# A nanobody against the RCK N-terminal domain of human potassium channel subfamily U member 1

The nanobody covers a largely helical patch of this target domain, along with neighbouring strands and loops. The surface mixes charged side chains with aromatic and aliphatic ones.

Target sequence: KKFIVVCGNITVDSVTAFLRNFLRDKSGEINTEIVFLGETPPSLELETIFKCYLAYTTFISGSAMKWEDLRRVAVESAEACLIIANPLCSDSHAEDISNIMRVLSIKNYDSTTRIIIQILQSHNKVYLPKIPSWNWDTGDNII

Starting nanobody sequence: ELQLVESGGGLVQAGGSLTVSCAASGDVSSINRMGWSRQAPGKERELVAEISSDGKINYADTVKGRFTISRDNAKNTLYLQMNSLKPEDTAMYYCAALTTKGPGDYDHWGQGTQVTVSG

Predicted starting complex, target first:
């Protein structure tokens, strides 16, 4: 069965927004599962959301910066890996650099993984094409 | 049922070398990934090295350049060649396998083999 990996800022707000848009766009014929990779244990509210969507979602505790955790989510077999930014962070530049480092980590683990990344500050987008395995033509993109 | 048995552990001087082995038996065709984890007393288990069925290899930063993982498919045996050993490499070394293709933790583990580096 097909799946995507979602990492970065895994919170009630980000997960809820993603799931509502993702499931609405699929119009009830869901053949793609979502694997969330989160660095912190989910809050009770977030656990409740995962239970509501249990047929479509899995949460794995870990970091996209660790190859062990990229293996646990089988990122090399995913349709895509989405990296969500934290828009409420105190330092948008540091958040973007952190997420760009996640792209580097994932591409180092599997150069063919399609990555979609959120970038908070437009000027930080220039760093992504400098990553050796970054390839716009195969679906790598910035949102 | 898939079973994993480690061997080859022992006592070795700092700077020395040692190879540990993991023999897989039973439903070996189901193995998608295999790896080595280690656990020192009082510490959390740490994934050291992994090899997938397509031959992709990953190492923890703490062992990169010193350890080599390999697999002999004819013998269904996983190896970990450990060179330039340090006292901090002292641990129980566990062989592990993942028998699914999707996300998940290793689902099969061996009993472990002790490696002690004196020094």
């Amino acid at each position: 069965k097909k799946f995507i990996v979602v990492c970065g800022n895994i919170t009630v707000d980000s997960v809820t927004a993603f799931l509502r848009n993702f499931l609405r766009d699929k119009s009830g014929e869901i053949n793609t599962e979502i694997v969330f990779l989160g660095e912190t244990p989910p809050s009770l509210e977030l656990e409740t959301i995962f239970k509501c969507y249990l047929a479509y979602t899995t949460f794995i505790s870990g970091s996209a910066m660790k190859w062990e955790d990229l293996r646990r989510v089988a990122v090399e077999s995913a349709e895509a890996c989405l990296i969500i930014a934290n828009p409420l962070c105190s330092d948008s530049h540091a958040e973007d650099i952190s997420n760009i480092m996640r792209v580097l980590s994932i591409k180092n683990y599997d150069s063919t993984t399609r990555i979609i990344i959120q970038i908070l500050q437009s000027h930080n987008k220039v760093y992504l094409p400098k990553i050796p395995s970054w390839n716009w033509d195969t679906g790598d993109n910035i949102i | 049922e898939l079973q994993l048995v480690e061997s080859g552990g022992g006592l070795v001087q700092a700077g020395g070398s040692l190879t540990v082995s993991c023999a897989a038996s039973g439903d070996v065709s189901s193995i998608n990934r295999m790896g080595w984890s280690r656990q020192a007393p009082g510490k959390e288990r740490e994934l050291v090295a992994e090899i997938s069925s397509d031959g992709k290899i990953n190492y923890a930063d703490t062992v990169k350049g010193r350890f080599t993982i390999s697999r002999d498919n004819a013998k269904n045996t996983l190896y970990l060649q450990m060179n330039s050993l340090k006292p901090e490499d002292t641990a129980m070394y566990y062989c592990a396998a993942l028998t699914t293709k999707g996300p998940g933790d290793y689902d099969h583990w061996g009993q472990g083999t002790q490696v002690t580096v004196s020094g």

All structures and binding outcomes here are computed predictions, not measurements. Numbering runs sequentially along each chain rather than following an antibody scheme. Each variant is made from, and compared with, the current lead, which is initially the starting nanobody. Mutations are always in the binder.

## CDR2 and CDR3 across the helical patch

Glu50 to Leu, Pro103 to Gln and Asp105 to Gln come together. Glu50 rests against target Trp67 and forms a salt bridge with Arg71, Pro103 nestles among target Phe3, Val35 and Val73, and Asp105 pairs with target Arg72. What is your verdict?

Strongly unfavourable; predicted binding falls sharply, and the binder has no reliable placement. Removing both acids and putting a polar group on a hydrophobic patch could each contribute.

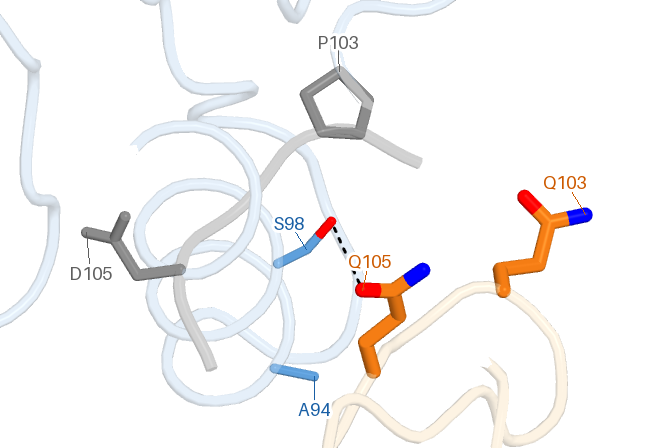
Asp105 to Gln and Pro103 to Gln near target Ala94 and Ser98, with the old binder overlaid on the new pose (old side chains gray, new orange, target blue). In every panel, a dashed line is a polar contact in that particular model; some don't hold up in repeat predictions, and the text doesn't count them.

Tyr59 to Val alters a residue whose backbone hydrogen-bonds to target Trp67, while Pro103 to Thr replaces the ring lying on target Phe3, Val35 and Val73. Is this variant predicted to bind more tightly than the current lead?

No, much less tightly, and its position on the target is uncertain. Valine could in principle keep a backbone bond, so suspicion falls on losing proline, though neither mutation is isolated.

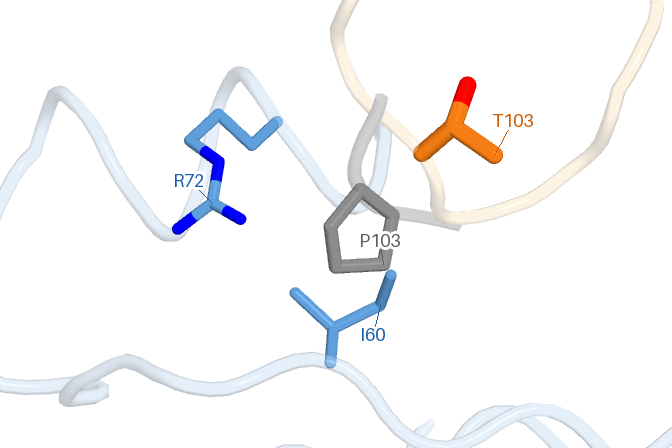
Pro103 to Thr with target Ile60 and Arg72, the old binder overlaid on the new pose.

The backbone of binder Gly104 hydrogen-bonds to target Arg71 and to the backbone of Arg72. Would Gly104 to Ser be preferred over the current lead?

No, the lead is predicted to bind better. The variant yields no dependable complex, perhaps because such a close backbone approach is easier without a side chain.

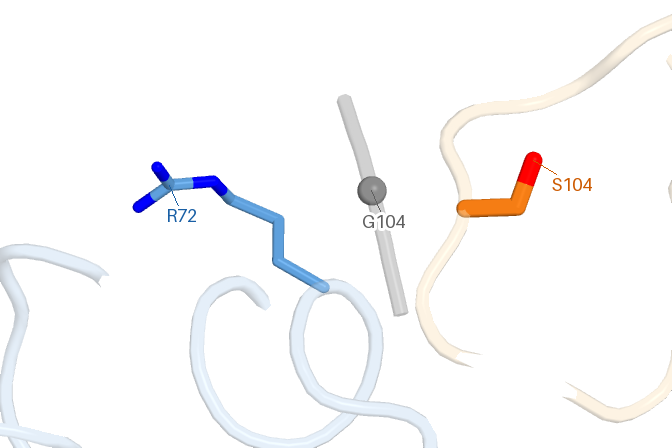
Gly104 to Ser beside target Arg72.

## The loops around target Arg71

Arg33 to His changes a CDR1 residue that lies against target Arg71 and forms a salt bridge with Glu76. It comes with Asp54 to Ser and Thr99 to Ser, at positions without steady contacts. How would you characterise the effect?

Favourable: predicted binding improves, and this variant becomes the current lead. His33 still touches target Arg71, without the salt bridge. Relief of repulsion between the arginines is a plausible reason, although the other mutations may contribute.

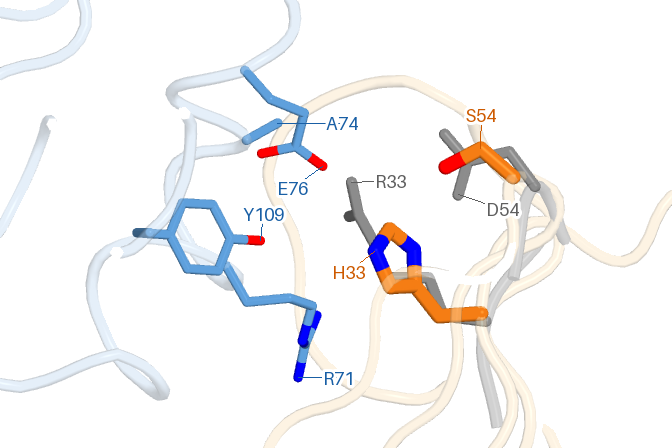
Arg33 to His and Asp54 to Ser with target Arg71, Ala74, Glu76 and Tyr109.

Gly104 to Ser is now made in this lead, where glycine again bonds through its backbone to target Arg71 and Arg72. True or false: variant and lead are predicted to bind about equally?

False; the variant's modelled binding is far worse, with no trustworthy placement. Glycine's small size or flexibility seems useful in this background too.

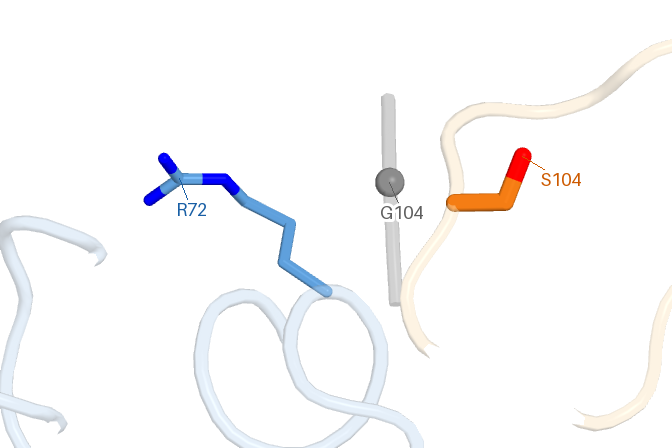
Gly104 to Ser shown with target Arg72.

## CDR2 and its surroundings

Binder Ile57 makes no lasting contact with the target. What verdict would you give Ile57 to Thr?

Favourable; predicted binding goes up, and the mutation is carried forward. Thr57 has no steady contact either, and its neighbour Lys56 loses its packing and hydrogen bond with target Tyr109. The contacts do not explain the gain.

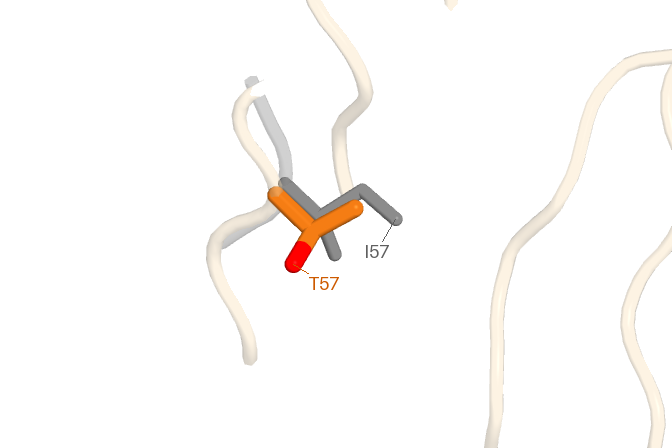
Ile57 to Thr, with no target residue near enough to draw.

Glu50 to Trp, Asn58 to Trp and Leu98 to Trp are combined. Glu50 touches target Trp67 and pairs with Arg71, Asn58 meets target Trp67 and Tyr109, and Leu98 grazes target Arg71. Should this variant bind more tightly than the current lead?

No, the prediction is for far weaker binding, and no convincing arrangement emerges. The bulky rings may crowd the interface, and none can replace glutamate's charge.

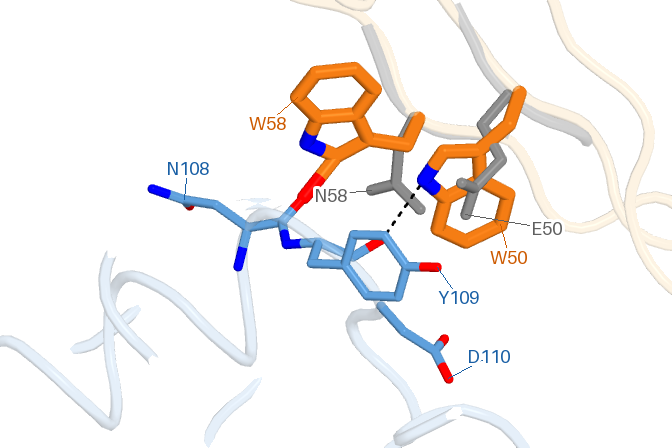
Glu50 to Trp and Asn58 to Trp with target Asn108, Tyr109 and Asp110, the old binder overlaid on the new pose.

## Along CDR3

Ser54 to Asp restores the starting residue at a position without steady contacts, and Gly102 to Arg replaces a residue that only brushes target Ala74. Would this variant be preferred over the current lead?

Yes, it is predicted to bind far better and takes over as lead. Arg102 forms a salt bridge with target Glu33 and a hydrogen bond to the backbone of Lys1. Elsewhere, binder Lys56 regains contact with target Tyr109, while binder Lys101 loses its backbone bond to target Ser77 and binder Tyr106 eases off target Arg71. Asp54 has no steady partner, so Arg102 is the likelier contributor, though it is not isolated here.

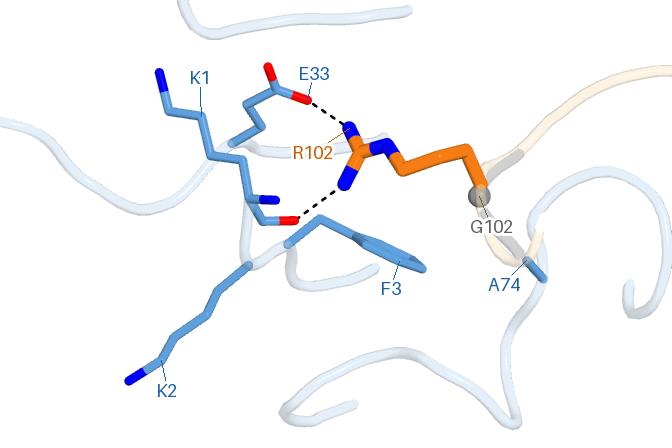
Gly102 to Arg with target Lys1, Lys2, Phe3, Glu33 and Ala74.

Binder Leu98 now sits against target Arg71. How would you characterise the effect of Leu98 to Glu?

Very unfavourable: predicted binding suffers greatly, and the binding geometry is uncertain. An acid beside arginine looks attractive, but target Arg71 already pairs with binder Glu50, so nonpolar packing may be more useful here.

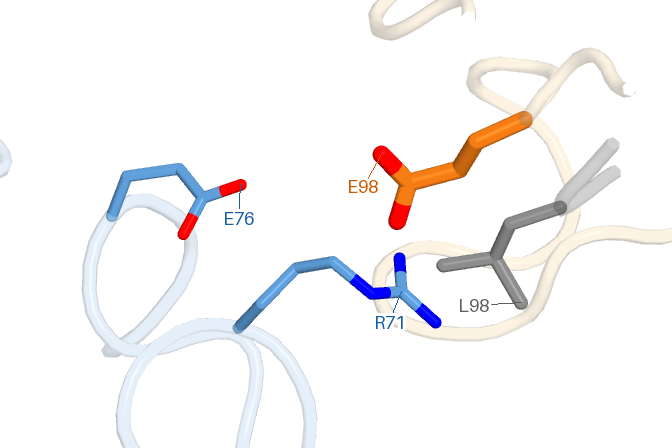
Leu98 to Glu with target Arg71 and Glu76.

Arg102 to Ile replaces the side chain that reaches target Glu33 and the Lys1 backbone. True or false: this variant and the current lead are expected to bind about equally?

False; computed binding is far worse. Ile102 merely skims target Ala74, and contacts shift around binder Leu47, Lys56 and Asn58. This lone mutation shows that Arg102 matters in the model, probably through its charge and reach.

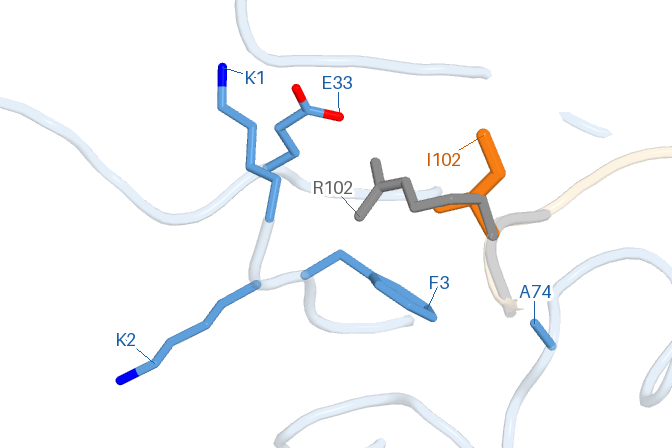
Arg102 to Ile with target Lys1, Lys2, Phe3, Glu33 and Ala74.

Lys101 to Val is paired with Pro103 to Tyr. The lysine lightly touches target Phe3, Ala74 and Ser77, and the proline fits against target Phe3, Val35 and Val73. What is your verdict?

Unfavourable; predicted binding drops steeply. Val101 has no steady contact, yet Tyr103 keeps proline's partners, adds target Thr58 and hydrogen-bonds to Glu33. These contacts do not account for the loss, which might reflect a role for proline in shaping the loop.

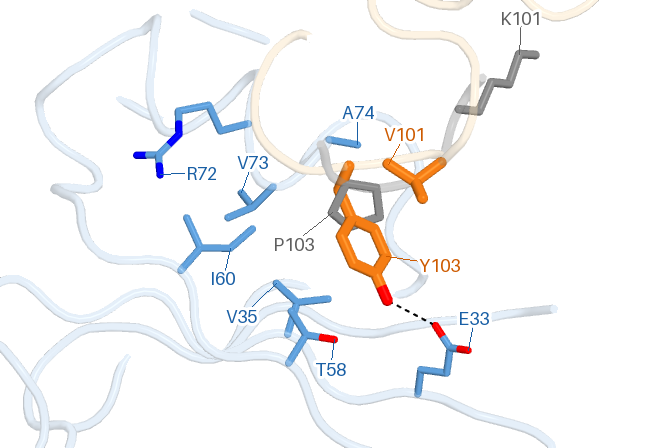
Pro103 to Tyr and Lys101 to Val with target Glu33, Val35, Thr58, Ile60, Arg72, Val73 and Ala74.

Ser99 to Thr and Thr100 to Ser change residues without stable contacts, while Arg102 to Gly changes the partner of target Lys1 and Glu33. Does the modelled variant bind more tightly than the current lead?

No, it is predicted to bind less tightly. Gly102 only brushes target Phe3 and Ala74. Binder Lys101 and Tyr106 recover their respective contacts with target Ser77 and Arg71, apparently too little to make up for the arginine.

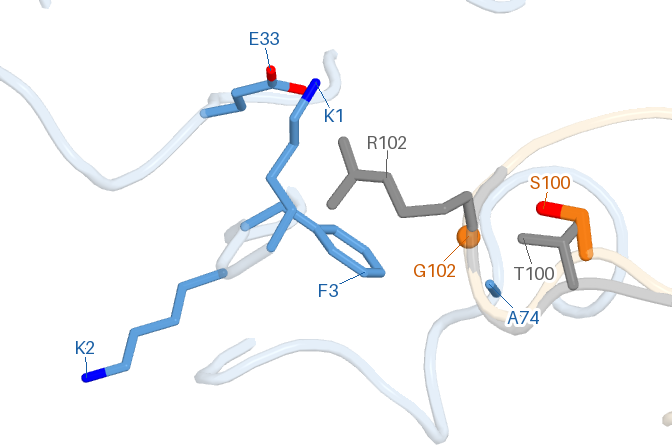
Arg102 to Gly and Thr100 to Ser with target Lys1, Lys2, Phe3, Glu33 and Ala74.

## CDR3 and the neighbouring loops

Ser29 to Phe, Arg102 to Glu and Gly104 to Ser come together. Ser29 has no regular partner, Arg102 engages target Lys1 and Glu33, and Gly104 bonds to target Arg71 and Arg72. Would you prefer this variant to the current lead?

No, the lead has better predicted binding. Phe29 finds no steady contact, and Glu102 just grazes target Lys1 and Ala74, with the salt bridge gone. Ser104 keeps the backbone bonds, so serine can fit in some settings. The contacts leave unclear why this loss is milder than with Ile102 alone.

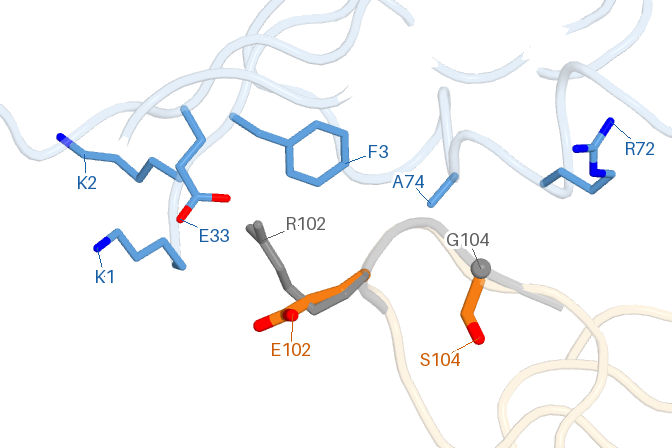
Gly104 to Ser and Arg102 to Glu with target Lys1, Lys2, Phe3, Glu33, Arg72 and Ala74.

Binder Asn58 leans on target Trp67, Arg102 holds target Lys1 and Glu33, and Gly104 bonds to target Arg71 and Arg72. How would you characterise Asn58 to Tyr, Arg102 to His and Gly104 to Glu together?

Strongly unfavourable: modelled binding suffers badly, and no reliable complex results. Histidine probably lacks the reach and charge of arginine, while the other mutations add bulk, but their effects cannot be separated.

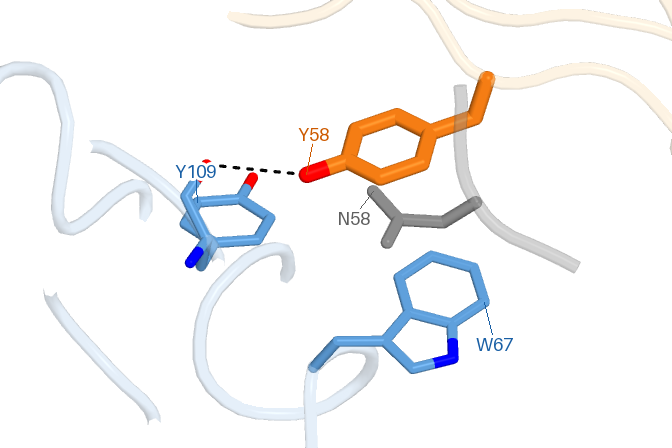
Asn58 to Tyr with target Trp67 and Tyr109.

His33 to Phe and Leu98 to Ile both alter residues lying against target Arg71, and the histidine also hydrogen-bonds to target Glu76. True or false: predicted binding roughly matches that of the current lead?

False; the variant is predicted to bind worse. Both new residues still touch target Arg71, but Phe33 meets Glu76 without a hydrogen bond. Binder Asp105 switches from target Arg72 to Arg71, and binder Gly104 loses its bond to Arg71. Either mutation could be unsettling this polar network.

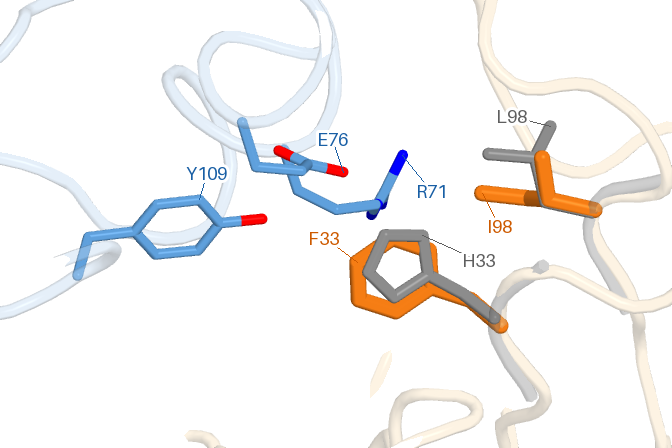
His33 to Phe and Leu98 to Ile with target Arg71, Glu76 and Tyr109.

Arg102 to Lys, Pro103 to Val and Tyr106 to Glu are combined. Arg102 engages target Lys1 and Glu33, Pro103 covers target Phe3, Val35 and Val73, and Tyr106 scarcely reaches target Arg71. What verdict would you give?

Unfavourable; predicted binding falls a long way, and the binder cannot be placed reliably. Preserving charge at 102 and hydrophobicity at 103 may be insufficient, or the new acid may be responsible.

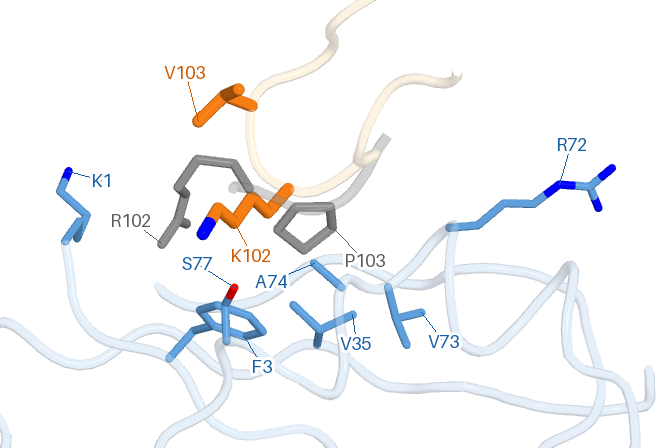
Arg102 to Lys and Pro103 to Val with target Lys1, Phe3, Val35, Arg72, Val73, Ala74 and Ser77.

## The whole interface

The best design in the series differs from the start by Arg33 to His, Ile57 to Thr, Thr99 to Ser and Gly102 to Arg. It is predicted to bind far better, with a confidently modelled interface.

Its sequence: ELQLVESGGGLVQAGGSLTVSCAASGDVSSINHMGWSRQAPGKERELVAEISSDGKTNYADTVKGRFTISRDNAKNTLYLQMNSLKPEDTAMYYCAALSTKRPGDYDHWGQGTQVTVSG

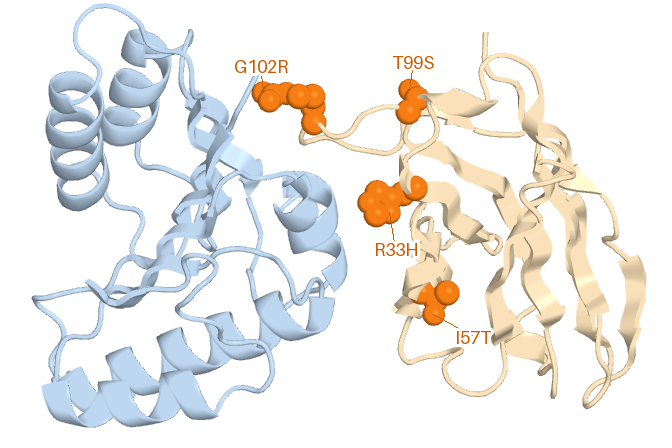
The final complex, with the target pale blue, the binder pale orange and side chains that differ from the start as orange spheres.

The predictions favour a binder that surrounds target Arg71 and Arg72 with acids at 50 and 105, leucine at 98 and glycine at 104. At 33 they favour histidine, which can hydrogen-bond to target Glu76 without arginine's full positive charge. Binder Arg102 supplies a long cationic reach to target Glu33 and Lys1, and binder Pro103 offers a compact ring to Phe3, Val35 and Val73. Binder Leu47 and Asn58 cover target Trp67, while binder Lys56 meets Asn108 and Tyr109. Threonine is preferred to isoleucine at 57, for no evident contact reason.

The predictions argue against an acid at 98, a side chain at 104 and replacing Arg102. Less directly, from combined mutations, they also discourage giving up Pro103 or placing bulky aromatics at 50, 58 and 98.